The binder covers a face of its target made largely of β-strands, together with the N-terminus and the helix and loop residues around the rim. The target is an HMA domain-containing protein from unclassified Actinomycetota, and the sequence used may be just one domain of it. The binder is a 70-residue minibinder that meets this surface with its second and third helices.

Target sequence: MDAVHIRTHGLEDDECAARVEMSICHLDGVASVIAVKSLDITSVLYFEDRVAPEDLLRAVRDAGFDAEIVRPEALAVAS

Starting binder: GPSFYEIIASHKDGKEAEETALELAPSLMAEIRRKAAEGSEESLEEVKELLLDAYNGITALREIVAADNN

Backbone model:
């Protein structure tokens, strides 16, 4: 099991966050997902033998948002 | 109470650590969602701390699992 933080640009409201979460939670191998609009971050816990980070990025982009994987240090920058 | 990282890092068995992480993850995500919805500066800082705690806990889990599989 692994975790990834995805910078998710354009999470303007709770509907945007829910759309991202729904797109990701439909992937096989996703254990947990949370989109945090105030940080522009989507965090995913997943089974790396069933789903890849590239599949997670694609799911965010399919929901309509720009996405890149970020290092955990980047979470502290949004103060 | 102990953080998600502290709980996971206390395990010696990779299967037990993974089961515990799967058990606790929904509660951790629900807490993050509640604090993000509050919208205060204090709650946002707590959200950042919880996201880092989740990352550190999963990193510890991977190390325990890797040691177990050898």

All structures and outcomes here are computed, so "better" and "worse" describe predictions and not measured affinities. Each design adds binder mutations to the current lead, the best design so far, and is compared with it.

The first design combines H11F and L52Q. Binder His11 lies in a loop with no lasting target contact, while Leu52, in helix 3, grazes target Pro72 and Leu75. Is there any predicted binding penalty?

Result: None; it is a bonus, and both mutations enter the current lead. Phe11 makes no steady contact either, and Gln52 grazes the same residues as leucine, so the contacts do not explain the gain.

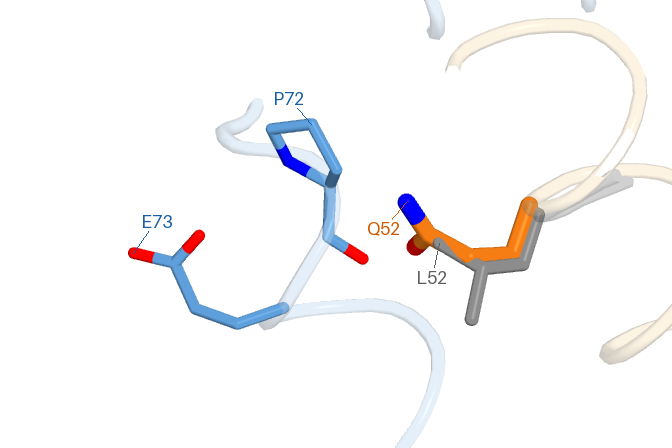
L52Q near target Pro72 and Glu73, with the old side chain gray, the new one orange and target residues blue. Throughout, dashed lines are the polar contacts of just the one model drawn; the text goes by what most predictions agree on, which may be fewer bonds.

Binder Leu44, in helix 3, rests against target Ser38. Should the L44Y variant be expected to bind worse than the current lead?

Result: Yes, worse, and no reliable bound structure emerges. The larger, stiffer tyrosine may fit poorly against this helical part of the rim.

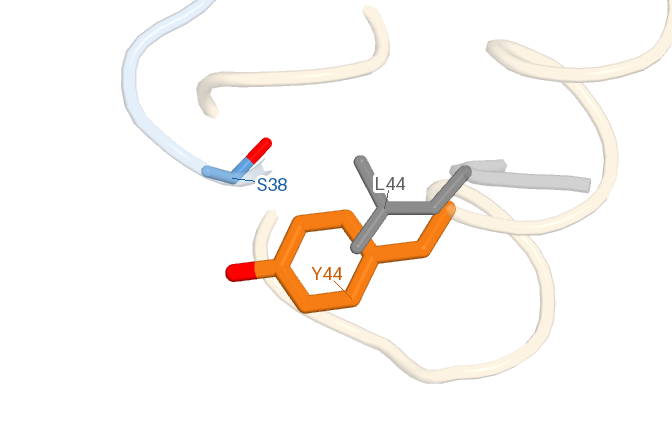
L44Y beside target Ser38.

In helix 2, binder Leu22 lies against target Met1 and Phe47. Does L22Y help or hurt predicted binding?

Result: Neither, so it is not kept. Tyr22 retains both partners and reaches target Ala31. Binder Glu18 also settles against Met1 and Phe47 and hydrogen-bonds to the Met1 backbone. This greasy patch seems to accept a ring, but extra contacts need not make a better design.

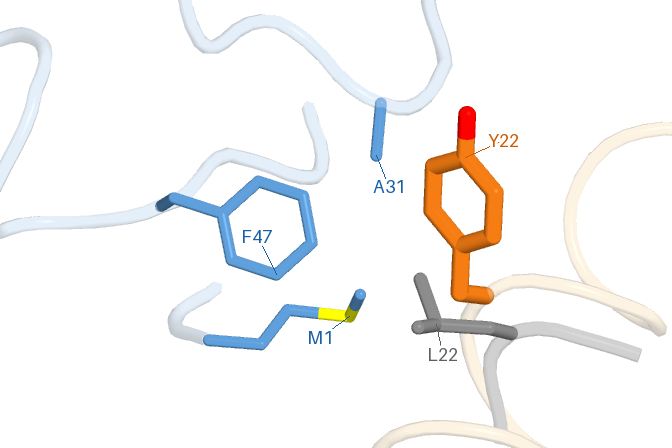
L22Y with target Met1, Ala31 and Phe47.

E18D shortens binder Glu18, a helix 2 residue that only brushes target Met1. Does it carry a predicted penalty?

Result: Yes, a large one, and the model cannot place the binder with confidence. The charge is unchanged, which suggests that glutamate's reach toward the target's N-terminus matters, or that aspartate's weaker preference for helices does.

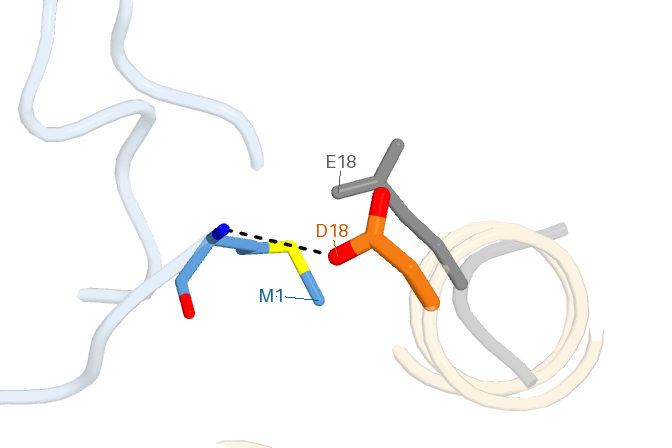
E18D next to target Met1.

A21S and L22R change neighbors in helix 2. Binder Ala21 skims target Met1, and Leu22 sits on target Met1 and Phe47. Is this design expected to bind worse than the current lead?

Result: Yes, far worse, with no dependable docking. A charge may be unwelcome on a nonpolar patch that accepts leucine and tyrosine, though Ser21 could share the blame.

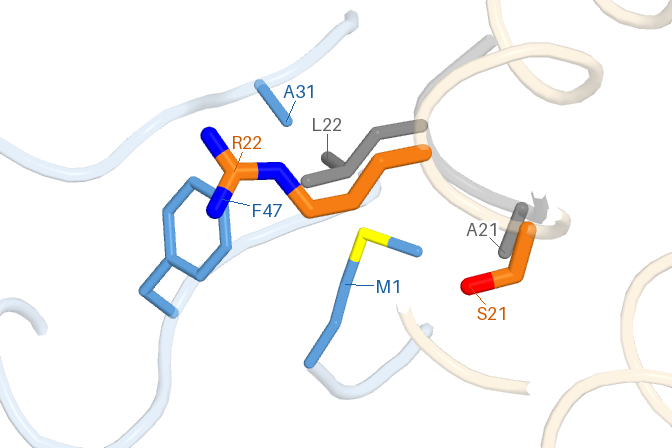
L22R and A21S with target Met1, Ala31 and Phe47.

Binder Met29, in helix 2, spreads over target Ser32, Ile34 and Leu45, while Lys48, in helix 3, leans on target Leu39. Do M29S and K48L together help or hurt modelled binding?

Result: Neither, and the current lead stands. Ser29 trades methionine's packing for a hydrogen bond to target Ser32. Leu48 keeps target Leu39 and adds Leu75 and Ser79, while binder Val47 loses its contact with target Val36. The gains and losses may cancel.

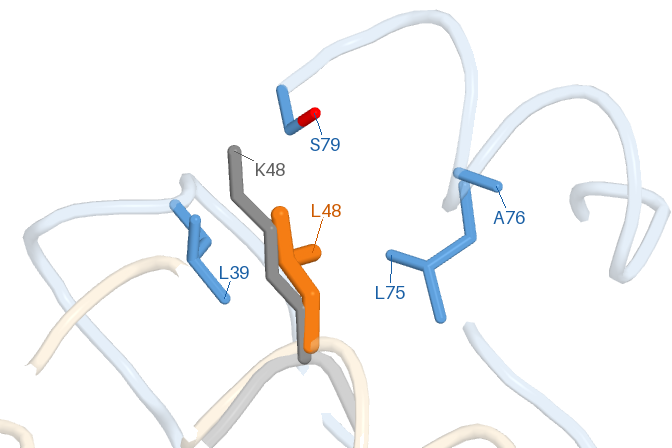
K48L among target Leu39, Leu75, Ala76 and Ser79.

E18V and A21D replace binder Glu18 and Ala21, both in light contact with target Met1. Is a binding penalty predicted?

Result: Yes, a heavy one, leaving the complex uncertain. Valine lacks glutamate's reach and polar tip, and aspartate puts a charge beside the target's methionine. Both also suit helices less well, so either could be responsible.

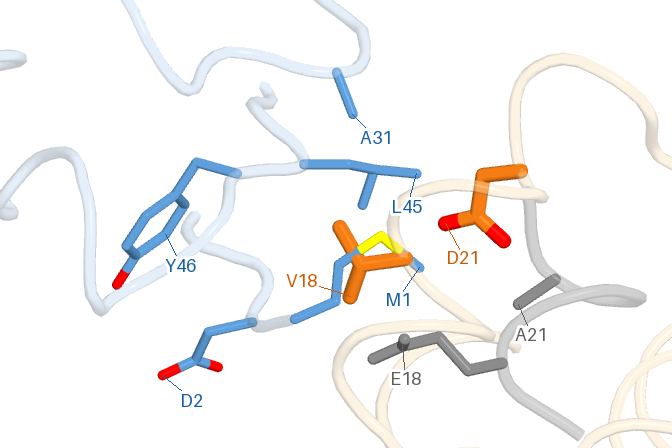
E18V and A21D, laid onto the earlier design's pose, with target Met1, Asp2, Ala31, Leu45 and Tyr46.

Binder Ala25, in helix 2, just meets target Ser32 and Leu45, and Leu51, in helix 3, presses on target His5. With A25T and L51N, should we expect weaker binding than the current lead's?

Result: Yes, much weaker, and no trustworthy arrangement is found. Asparagine would bring a polar amide into largely hydrophobic surroundings, while branched threonine may crowd the strands. Their effects cannot be separated.

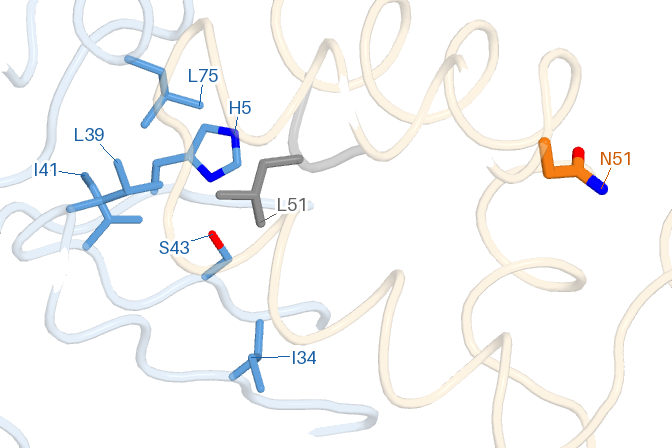
L51N, laid onto the earlier design's pose, with target His5, Ile34, Leu39, Ile41, Ser43 and Leu75.

E23R alters helix 2 and V65I alters helix 3. Neither binder Glu23 nor Val65 touches the target consistently. Say whether the pair hurts or helps predicted binding.

Result: It helps greatly, and both mutations join the current lead. The new side chains make no steady target contact either, although binder Tyr55 now packs against target His5, as it does in the starting design. An indirect effect on the binder's helices or overall charge is possible, but the contacts leave the size of the gain unexplained.

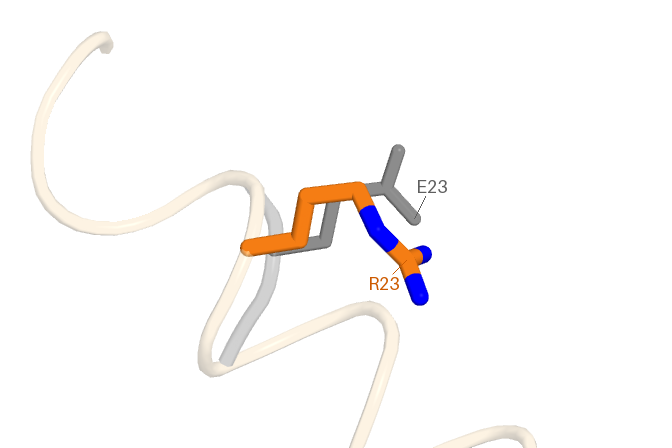
E23R, with no target residue close enough to be drawn.

Binder Arg33, in helix 2, forms a salt bridge with target Glu21 and lies against Ile34. Binder Leu51 now lightly touches target His5, Ile34, Val36, Leu39, Ile41, Ser43 and Leu75. Is there a predicted cost to R33K with L51Y?

Result: Yes, a steep one, and the binder's position becomes unclear. Lysine keeps the charge but lacks arginine's broad hydrogen-bonding tip. Tyrosine may be too bulky for so enclosed a site, and either mutation could account for the loss.

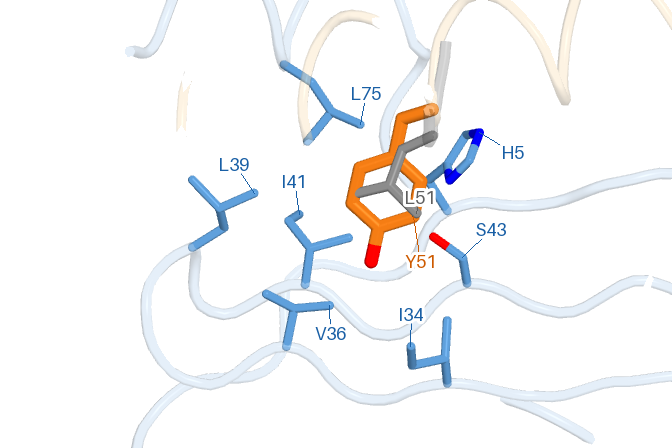
L51Y surrounded by target His5, Ile34, Val36, Leu39, Ile41, Ser43 and Leu75.

K48M and I58H both fall in helix 3. Binder Lys48 contacts target Leu39, and Ile58 nestles among target Met1, Asp2, Ala3 and Leu45. Is this variant predicted to bind worse than the current lead?

Result: Yes, far worse, with no convincing complex. Since an earlier design tolerates nonpolar leucine at 48, the likelier suspect is histidine, a flat, polar ring in place of a compact hydrocarbon. That remains an inference.

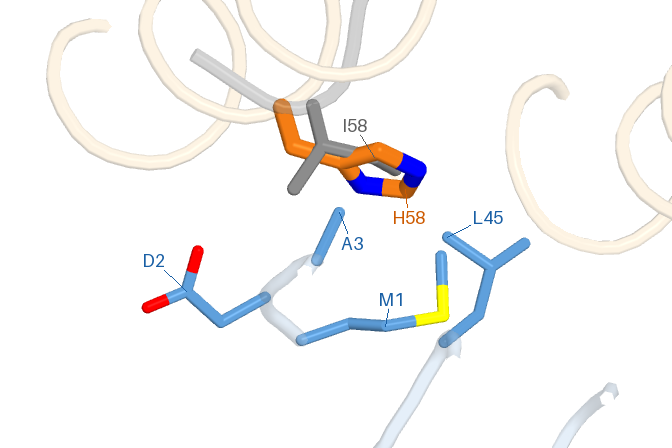
I58H with target Met1, Asp2, Ala3 and Leu45.

Binder Ala25 brushes target Ser32 and Leu45, and binder Glu45, in helix 3, brushes target Val77. Do A25S and E45K help or hurt in the prediction?

Result: Neither, and they are left behind. Ser25 keeps alanine's light contacts, Lys45 has no steady partner, and binder Glu18 comes to rest on target Met1. Position 25 appears to have room for a small hydroxyl.

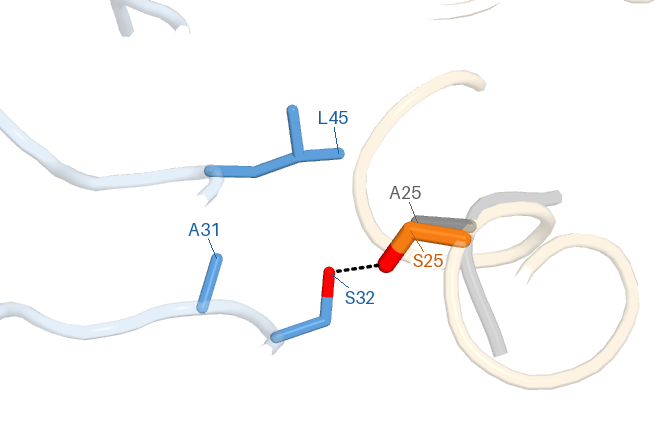
A25S near target Ala31, Ser32 and Leu45.

Binder Ala36, in helix 2, grazes target Val36, while Ile58 sits among target Met1, Asp2, Ala3 and Leu45. Do A36L and I58L bring any computed binding penalty?

Result: Yes, a large one, and the docking is unreliable. Leu36 may need more room than is available. Leu58 is about as hydrophobic as isoleucine but branches differently, so shape could matter there. Neither mutation is tested alone.

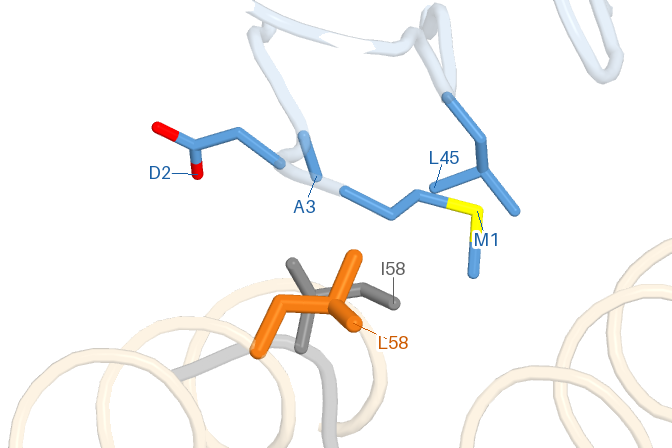
I58L with target Met1, Asp2, Ala3 and Leu45.

Binder Glu18 lightly touches target Met1 and Phe47, and Lys48 rests on target Leu39. Should a design with E18I and K48E be expected to bind worse than the current lead?

Result: Yes, much worse, without a credible bound structure. Like aspartate and valine, isoleucine cannot offer glutamate's long polar reach. Reversing the charge at 48, against an acidic target, may contribute too.

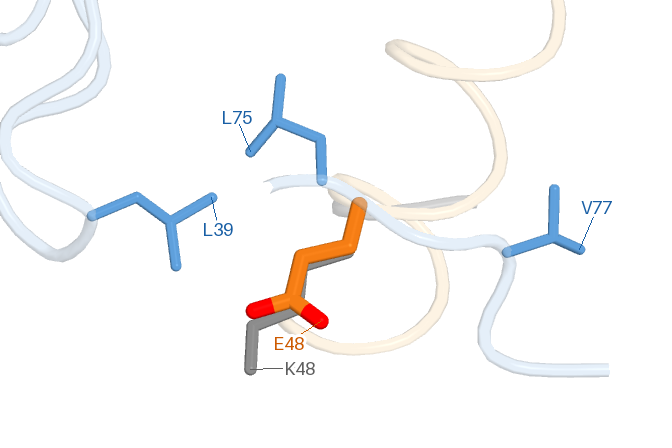
K48E near target Leu39, Leu75 and Val77.

In helix 3, binder Val47 packs against target Val36. Binder Arg62 lies against target Asp2 and forms salt bridges with it and with target Glu48. Say whether V47P with R62Q hurts or helps modelled binding.

Result: It hurts badly, and the model settles on no clear placement. Proline tends to disrupt helices, and neutral glutamine cannot form salt bridges. Either would be a plausible cause.

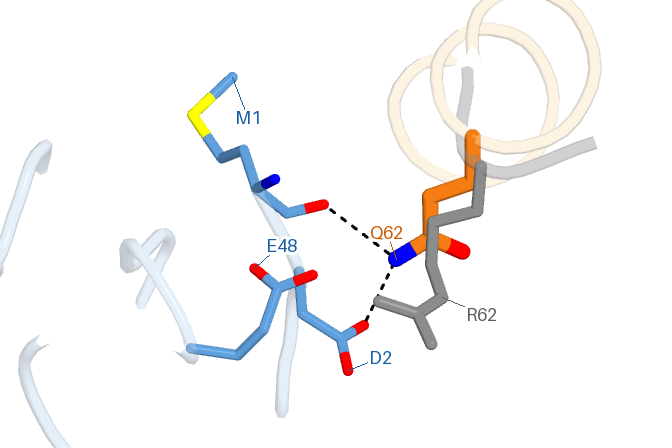
R62Q with target Met1, Asp2 and Glu48.

Binder Tyr55, in helix 3, lays its ring against target Ala3, His5 and Pro72. Is any binding penalty predicted for Y55Q?

Result: None; it is an improvement, and it becomes the current lead. Gln55 still packs against target Pro72 and now hydrogen-bonds to His5. Binder Glu18 gains packing on target Met1, and Arg62 gains a hydrogen bond to the Met1 backbone. A slimmer, flexible amide probably complements the histidine better and may let the binder settle closer.

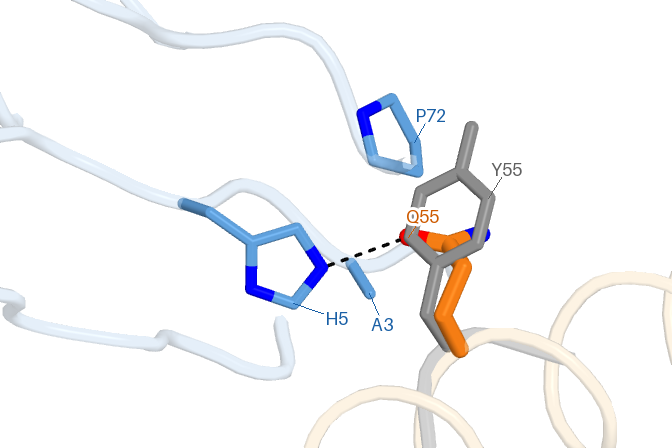
Y55Q with target Ala3, His5 and Pro72.

This design, carrying H11F, E23R, L52Q, Y55Q and V65I, is the best overall. It is predicted to bind far better than the start, with a confidently modelled interface.

Final binder: GPSFYEIIASFKDGKEAEETALRLAPSLMAEIRRKAAEGSEESLEEVKELLQDAQNGITALREIIAADNN

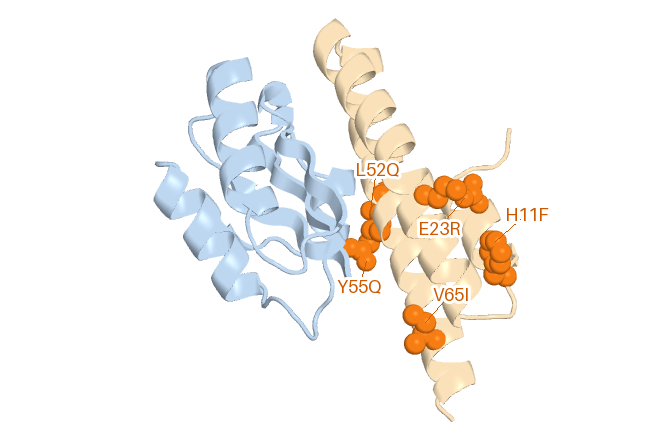
The whole final complex, with the target pale blue, the binder pale orange and side chains that differ from the start as orange spheres.

The predictions favor a binder that wraps the target's N-terminus. Glutamate at binder position 18 reaches the Met1 backbone, and even aspartate is a poor substitute. Leucine or tyrosine at 22 covers target Met1 and Phe47, with Ile58 and Leu61 closing on Met1 from helix 3. Binder Arg62 pairs with target Asp2 and Glu48.

Across the strands and rim, the favored design is mostly hydrophobic: binder Met29 and Ile32 meet target Ile34, Val47 meets Val36, and Leu51 meets Leu75. Lysine or leucine at binder position 48 can cover target Leu39. Polar partners are matched individually, binder Arg33 to target Glu21 and binder Gln55 to target His5. Phe11, Gln52, Arg23 and Ile65 are worth retaining in the binder, though their benefit is seen only in pairs and is unexplained.

The clearest things to avoid are aspartate at binder position 18 and tyrosine at 44. Paired mutations also argue, less directly, against charge at 21 or 22, extra bulk at 36, proline at 47, and replacing Arg33, Leu51, Ile58 or Arg62.